User: My target is a periplasmic heavy metal sensor from Acidipila sp. EB88: MSPDRELEHLTKALNLSSDQQAQIKPILQDRQTQMMQIHEDTSTARPDKMAKMKSLDEASNSKLEAVLTADQKPKYEKMIADRKARMQEMRESHQNGGDAQPQ

My starting nanobody is: QVQLQESGGGLVQAGGSLRLSCAASGTDVIILAMGWYRQAPGKEREFVAAITDQFITEYADSVKGRFTISRDNAKNTVYLQMNSLKPEDTAVYYCAVYAVSIGTGKSKRYWGQGTQVTVSS

Folding the sequences together gives this model.
Amino acid sequence: MSPDRELEHLTKALNLSSDQQAQIKPILQDRQTQMMQIHEDTSTARPDKMAKMKSLDEASNSKLEAVLTADQKPKYEKMIADRKARMQEMRESHQNGGDAQPQ
Amino acid sequence: QVQLQESGGGLVQAGGSLRLSCAASGTDVIILAMGWYRQAPGKEREFVAAITDQFITEYADSVKGRFTISRDNAKNTVYLQMNSLKPEDTAVYYCAVYAVSIGTGKSKRYWGQGTQVTVSS
């Protein structure tokens, strides 16, 4: 989403200090800029784009964790894991008859 | 709270194109992912395509190369461009979004009401 809204969410979820917010903001801005550049690149095939985006996300998460305290890191990692689980649910959630009624 | 407004469905001849839109609105949420599902009569609802707030995309094999998902983060709107439509694409298409509440951190999936797409031979 926007870097400012994501920073607001992280600040509330992790109780970020003002110094941490100042360090994290450019990390989120750089990720957004680079994601947009990859997304808008018409010369790169989709599988290569997805690989670049995955690498960028992982690198950005590492930079962000370097700013976090030992108590904050597990909370951030749980946020990432929850997001991945929800995305997996989205890809798989309606391949079975459990949602189908009255079937 | 998230509300979804779908549009763009209709009747089209095989080989034609349609563009679906879904605008999401809500306060104090982050919309992490937006996508499309479809359900044909007598079949289970199936995944069509999804896109994250980081523009990472996923497609069902049956639509790869024909459908393109895109997203306008400023408007919280997802689009599905459907080209080279086949009668097998006939279904009710549902928008879905995953949103996280700022403050609580809870996530939830929200569904649109559906829009009919009919592809005639």
């Amino acid at each position: 989403m926007s870097p400012d809204r994501e920073l607001e969410h992280l600040t509330k979820a992790l109780n970020l200090s003002s110094d941490q917010q100042a360090q994290i903001k450019p990390i989120l801005q750089d990720r957004q800029t680079q994601m947009m550049q990859i997304h808008e690149d018409t010369s790169t095939a989709r599988p290569d784009k997805m690989a670049k985006m995955k690498s960028l996300d992982e690198a950005s998460n590492s930079k962000l964790e370097a700013v976090l305290t030992a108590d904050q890191k597990p909370k951030y990692e749980k946020m990432i894991a929850d997001r991945k689980a929800r995305m997996q649910e989205m890809r798989e959630s309606h391949q079975n008859g459990g949602d189908a009624q009255p079937q | 709270q998230v509300q979804l407004q779908e549009s763009g469905g209709g009747l089209v001849q095989a080989g034609g194109s349609l563009r679906l839109s879904c605008a999401a609105s809500g306060t104090d949420v982050i919309i992490l992912a937006m996508g499309w599902y479809r359900q044909a009569p007598g079949k289970e609802r199936e995944f069509v395509a999804a896109i994250t707030d980081q523009f990472i995309t996923e497609y069902a094999d049956s639509v790869k190369g024909r459908f393109t998902i895109s997203r306008d983060n400023a408007k919280n709107t997802v689009y599905l461009q459907m080209n080279s439509l086949k009668p097998e694409d006939t279904a009710v298409y549902y928008c879905a979004v995953y949103a996280v509440s700022i403050g609580t951190g809870k996530s939830k999936r929200y569904w649109g009401q559906g829009t009919q797409v009919t592809v005639s031979s």

How does it sit?

Advisor: With each chain numbered sequentially, CDR1 meets the target's N-terminal end, CDR2 lies along target Met35, His39, Arg46 and Met53, and CDR3 reaches target His9 and Arg86. Framework Tyr37 and Phe47 cover target Met90. All structures and binding effects here are computed, not measured.

User: Would proline in place of Phe55, with alanine in place of Ser101, make the binder better?

Advisor: Probably not; it looks worse. Proline keeps target His39 but loses Met36, while position 101 only grazes the target either way. Losing the aromatic ring may be the cost.

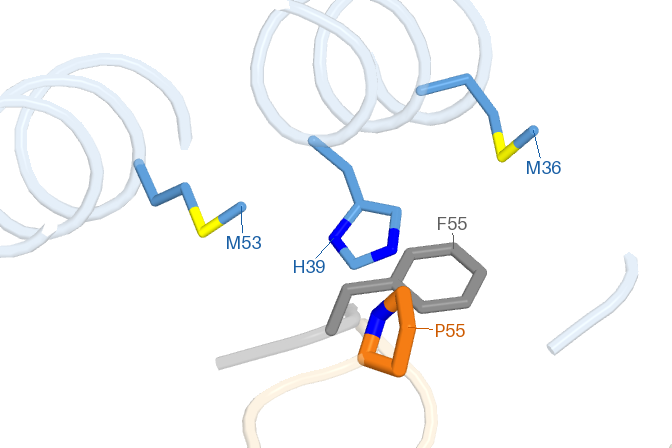
Proline in place of Phe55, with the old side chain gray, the new orange, and target Met36, His39 and Met53 blue. Each close-up shows one of several predicted models, with close polar atoms joined by dashes; a bond that most other predictions lack is treated as absent in the text.

User: What is the expected affinity change with leucine in place of Val29 and arginine in place of Ser107?

Advisor: A large decrease. Val29's backbone hydrogen-bonds to target Arg5, and Ser107 to target Arg86, but the variant cannot be placed reliably. Repulsion between arginines is one possible cause.

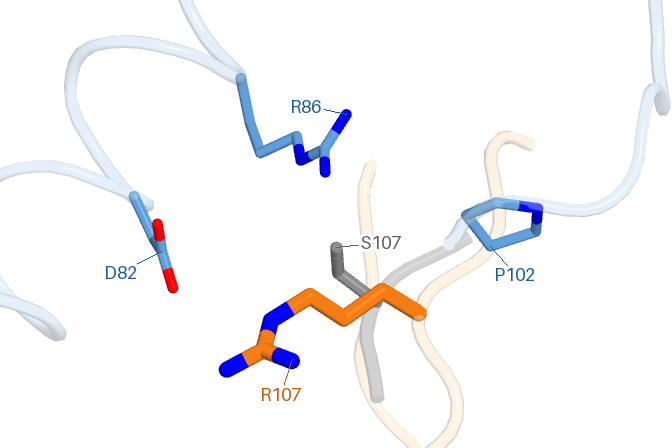
Arginine in place of Ser107, near target Asp82 and Arg86.

User: How does glutamine in place of Gly105 affect the thermodynamic favourability of binding?

Advisor: It is predicted to go up. Glycine only brushes target His9, whereas glutamine rests against target Met79, plausibly burying more surface. Binder Ser107 also gains a hydrogen bond to target Asp82. This becomes the running best.

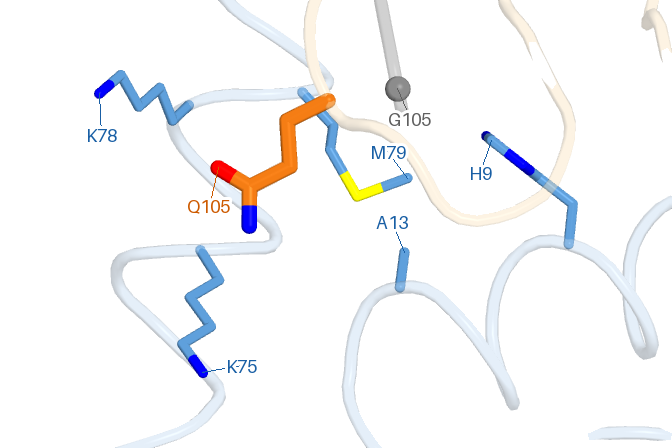
Glutamine in place of Gly105, near target His9, Lys78 and Met79.

User: Should I prioritize glutamate in place of Ile30 with aspartate in place of Tyr59?

Advisor: No; predicted binding falls sharply. Asp59 makes a salt bridge where tyrosine lay against target Arg46, but Glu30 loses target Arg5, and CDR3 loses contacts with target Glu8, His9 and Met79. The bridge apparently cannot compensate.

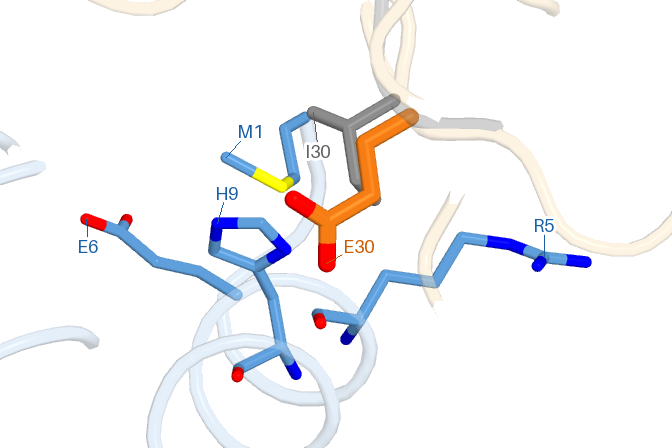
Glutamate in place of Ile30, near target Met1, Arg5, Glu6 and His9.

User: Would arginine in place of Gly103 improve the binder?

Advisor: Probably not; it looks worse. Glycine's backbone hydrogen bond to target His9 disappears, and arginine finds no lasting partner. The loop may need glycine's flexibility.

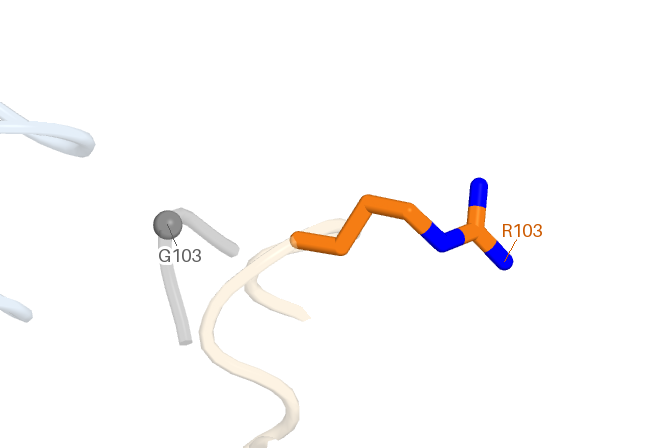
Arginine in place of Gly103, with the old binder overlaid on the new pose and no target residue close enough to draw.

User: What affinity change is expected from valine in place of Thr57?

Advisor: A decrease. Threonine hydrogen-bonds to target Arg46, whereas valine merely skims target Arg46 and Met50. Their shapes are similar, which points to the missing hydroxyl.

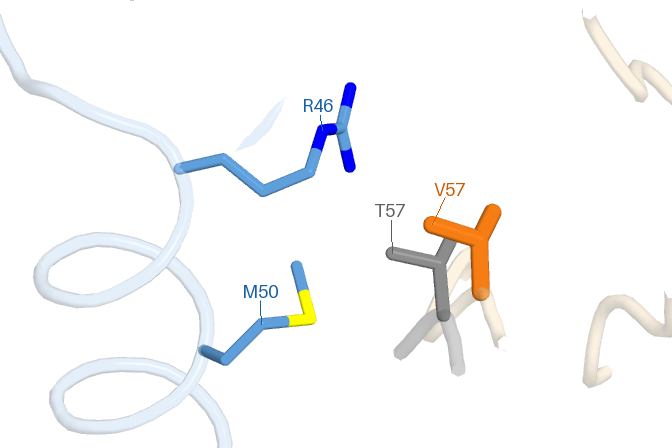
Valine in place of Thr57, near target Arg46 and Met50.

User: How does binding favourability respond to tyrosine in place of Ile30 and leucine in place of Gln54?

Advisor: It goes up in the prediction, and both join the running best. Tyrosine keeps target Met1, Arg5 and His9 and adds Glu6; leucine, like glutamine, meets target Arg31 and Met35. Either the broader ring or a greasier neighbour for methionine could help.

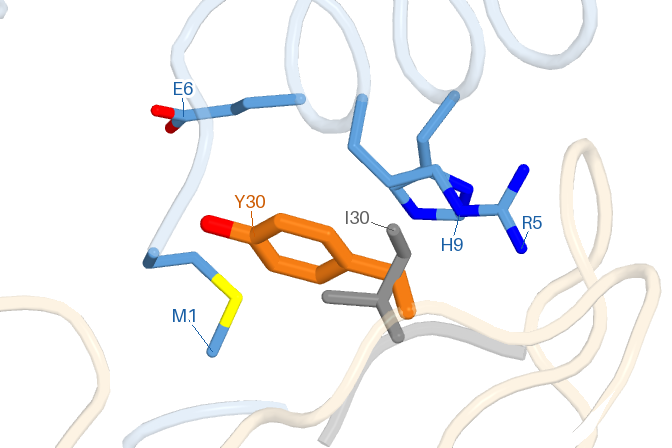
Tyrosine in place of Ile30, near target Met1, Arg5, Glu6 and His9.

User: Should I prioritize leucine in place of Tyr30 with valine in place of Ala33?

Advisor: No particular reason; predicted binding is about unchanged, so neither is kept. Leucine gives up target Met1 and Glu6, while valine reaches target Met87 and Met90 better than alanine. These effects may cancel.

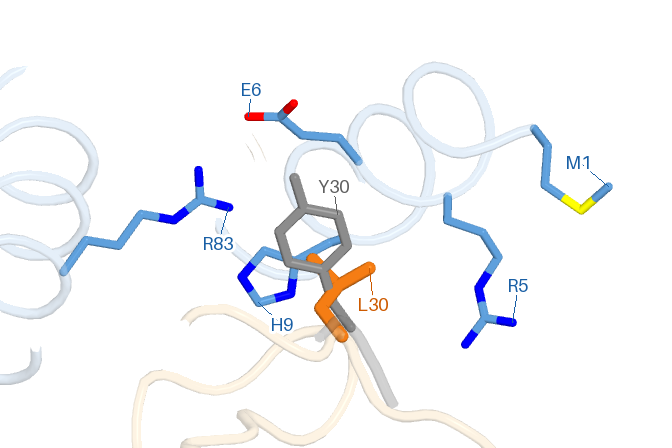
Leucine in place of Tyr30, near target Met1, Arg5, Glu6 and His9.

User: Would glutamate in place of Tyr30 and methionine in place of Phe55 make it better?

Advisor: Probably not; it looks far worse. This step removes one ring from the target's N-terminal patch and another from target Met35, Met36 and His39. No dependable arrangement emerges to show which matters more.

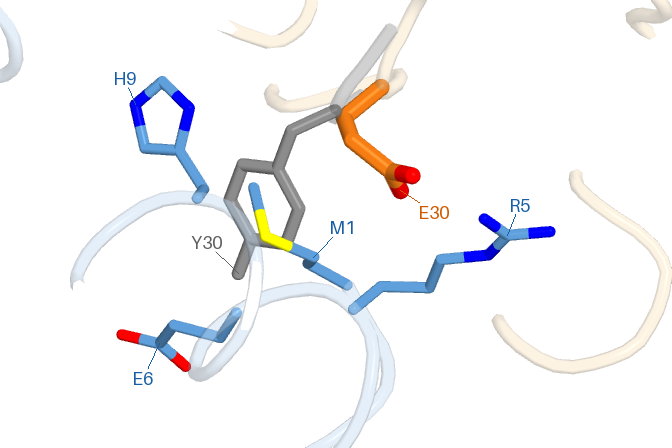
Glutamate in place of Tyr30, near target Met1, Arg5, Glu6 and His9.

User: What is the expected affinity change with aspartate in place of Thr52 and tyrosine in place of Ile56?

Advisor: An increase, and both enter the running best. Position 52 stays against target Met87. Isoleucine touches only target Met53, whereas tyrosine also reaches Met50 and Asp57, hydrogen-bonding to Asp57 and the Met53 backbone. A ring with a polar tip seems suited to this mixed patch, though its effect is not isolated.

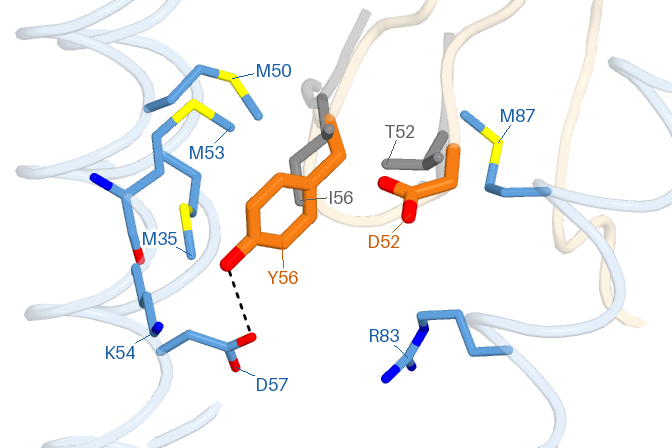
Tyrosine in place of Ile56 and aspartate in place of Thr52, near target Met50, Met53, Asp57 and Met87.

User: How is binding favourability affected by phenylalanine in place of Tyr98?

Advisor: It is predicted to be essentially unaffected, and tyrosine stays. The ring still lies against target Arg86, Glu89 and Met90, so the lost hydrogen bond to Glu89 appears dispensable.

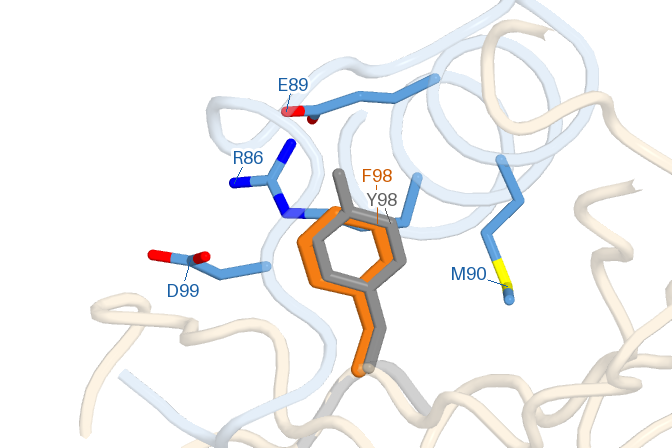
Phenylalanine in place of Tyr98, near target Arg86, Glu89 and Met90.

User: Does arginine in place of Lys108 deserve priority?

Advisor: Not particularly; modelled binding is about the same, and lysine stays. Both are positive, and neither holds a lasting contact with the target.

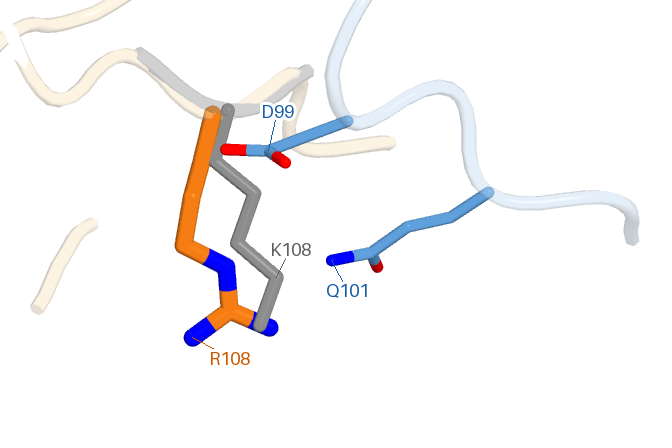
Arginine in place of Lys108, near target Asp99 and Gln101.

User: Would tyrosine in place of Asp53 and leucine in place of Ala96 help?

Advisor: Probably not; it looks unchanged, so neither is kept. Tyrosine turns a like-charge encounter with target Glu6 into a hydrogen bond but gives up a salt bridge to target Arg83, which binder Asp52 takes over. Leucine meets target Met90 more fully. Packing lost elsewhere may offset these gains.

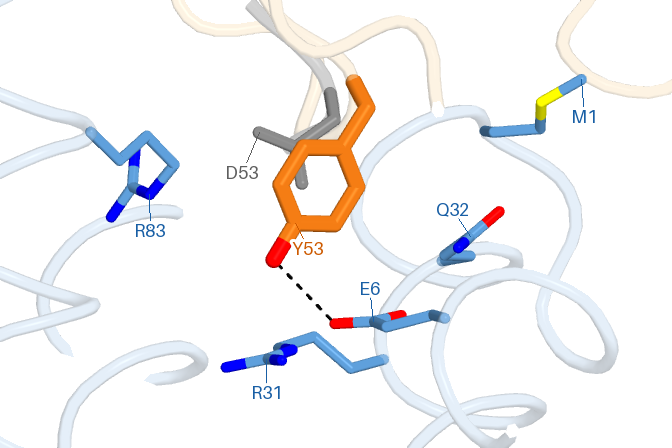
Tyrosine in place of Asp53, near target Met1, Glu6 and Arg83.

User: What affinity change is expected from serine in place of Ile51 and threonine in place of Asp52?

Advisor: A large decrease. Serine loses isoleucine's contact with target His39, and binder backbone hydrogen bonds to target Arg5 and His9 vanish. Threonine keeps target Met87, as in earlier designs, so serine is the likelier cause.

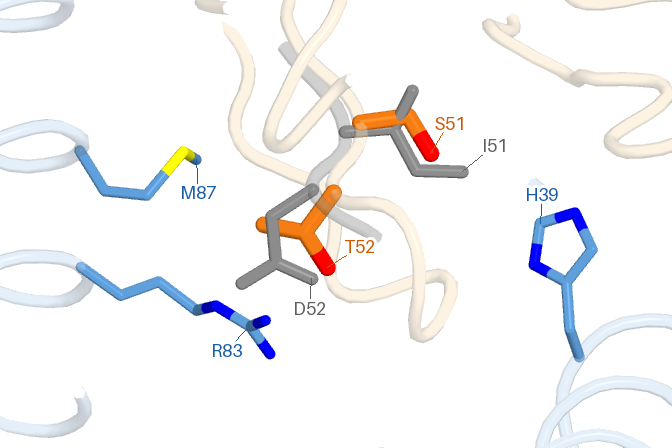
Threonine in place of Asp52 and serine in place of Ile51, near target His39, Arg83 and Met87.

User: How do glutamate in place of Asp52 and histidine in place of Tyr98 affect binding favourability?

Advisor: It is computed to go down. Glutamate gains a salt bridge to target Arg86, but histidine loses target Glu89, and binder Tyr37 no longer rests on target Met90. The lost packing may outweigh the bridge.

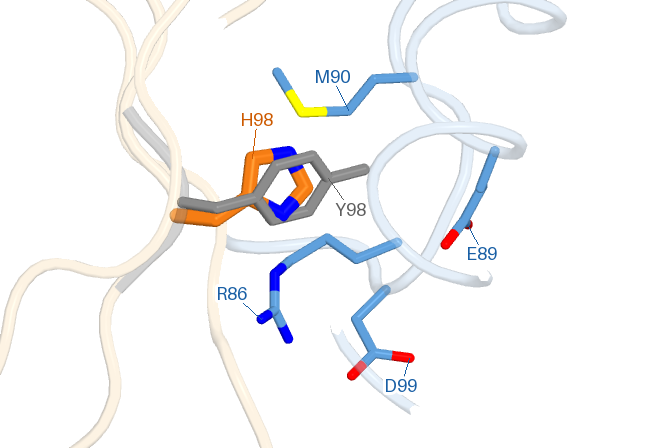
Histidine in place of Tyr98, near target Arg86, Glu89 and Met90.

User: Should I prioritize methionine in place of Ala50 with arginine in place of Asp52?

Advisor: No, deprioritize it; predicted binding falls steeply. Both original residues sit against target Met87, and the variant has no trustworthy placement. Crowding, or repulsion from target Arg83, is only a guess.

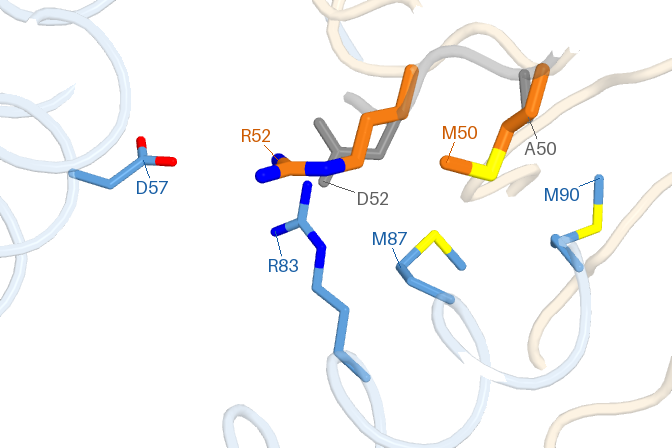
Arginine in place of Asp52 and methionine in place of Ala50, near target Arg83, Met87 and Met90.

User: Would methionine in place of Asp52 and valine in place of Thr104 make it better?

Advisor: Probably not; it looks far worse. Methionine keeps target Met87 and adds Arg83, while position 104 hardly touches the target either way. Binder Ala50 loses target Met87, but CDR3 gains polar bonds, so the contacts do not explain so large a drop.

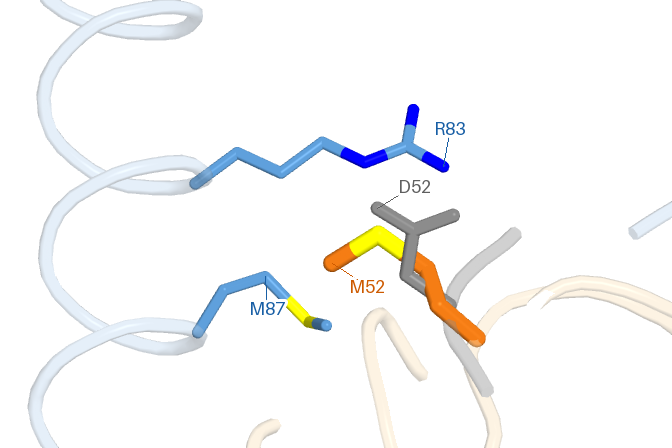
Methionine in place of Asp52, near target Arg83 and Met87.

User: What is the expected affinity change with tryptophan in place of both Val29 and Asp52?

Advisor: A large decrease. Val29's backbone bonds to target Arg5 and Asp52 adjoins target Met87, but the variant's position is too uncertain to read. Either bulky ring might obstruct the fit.

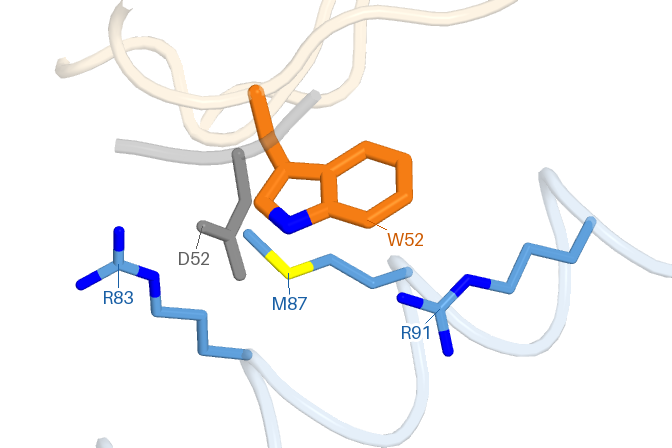
Tryptophan in place of Asp52, near target Arg83, Met87 and Arg91.

User: Which design is best overall?

Advisor: The one carrying Tyr30, Asp52, Leu54, Tyr56 and Gln105, predicted to be far better than the start, with a confidently modelled interface: QVQLQESGGGLVQAGGSLRLSCAASGTDVYILAMGWYRQAPGKEREFVAAIDDLFYTEYADSVKGRFTISRDNAKNTVYLQMNSLKPEDTAVYYCAVYAVSIGTQKSKRYWGQGTQVTVSS

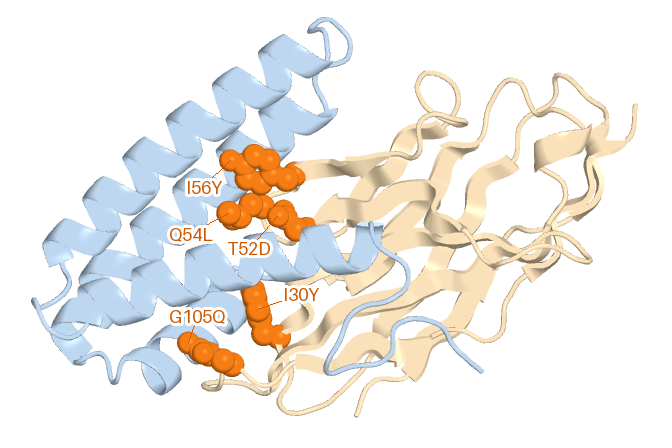
The final complex, with the target pale blue, the binder pale orange and side chains that differ from the start as orange spheres.

User: What does this target want from a binder?

Advisor: The predictions favour aromatic and hydrophobic cover for its methionine-rich helices. Binder Ile51 and Phe55 share target His39, with Phe55 also covering target Met35 and Met36. Binder Tyr56 spans target Met50, Met53 and Asp57. Binder Tyr37, Phe47 and either tyrosine or phenylalanine at 98 surround target Met90.

They also favour a sizeable uncharged residue at binder position 30, glutamine at 105, Thr57's hydroxyl for target Arg46, and Gly103's backbone for target His9.

They disfavour glutamate at binder position 30, losing Ile51 or the Phe55 ring, and side chains longer than aspartate at 52, although these lessons all come from paired replacements. Designs that gain a salt bridge while shedding established packing show no predicted benefit.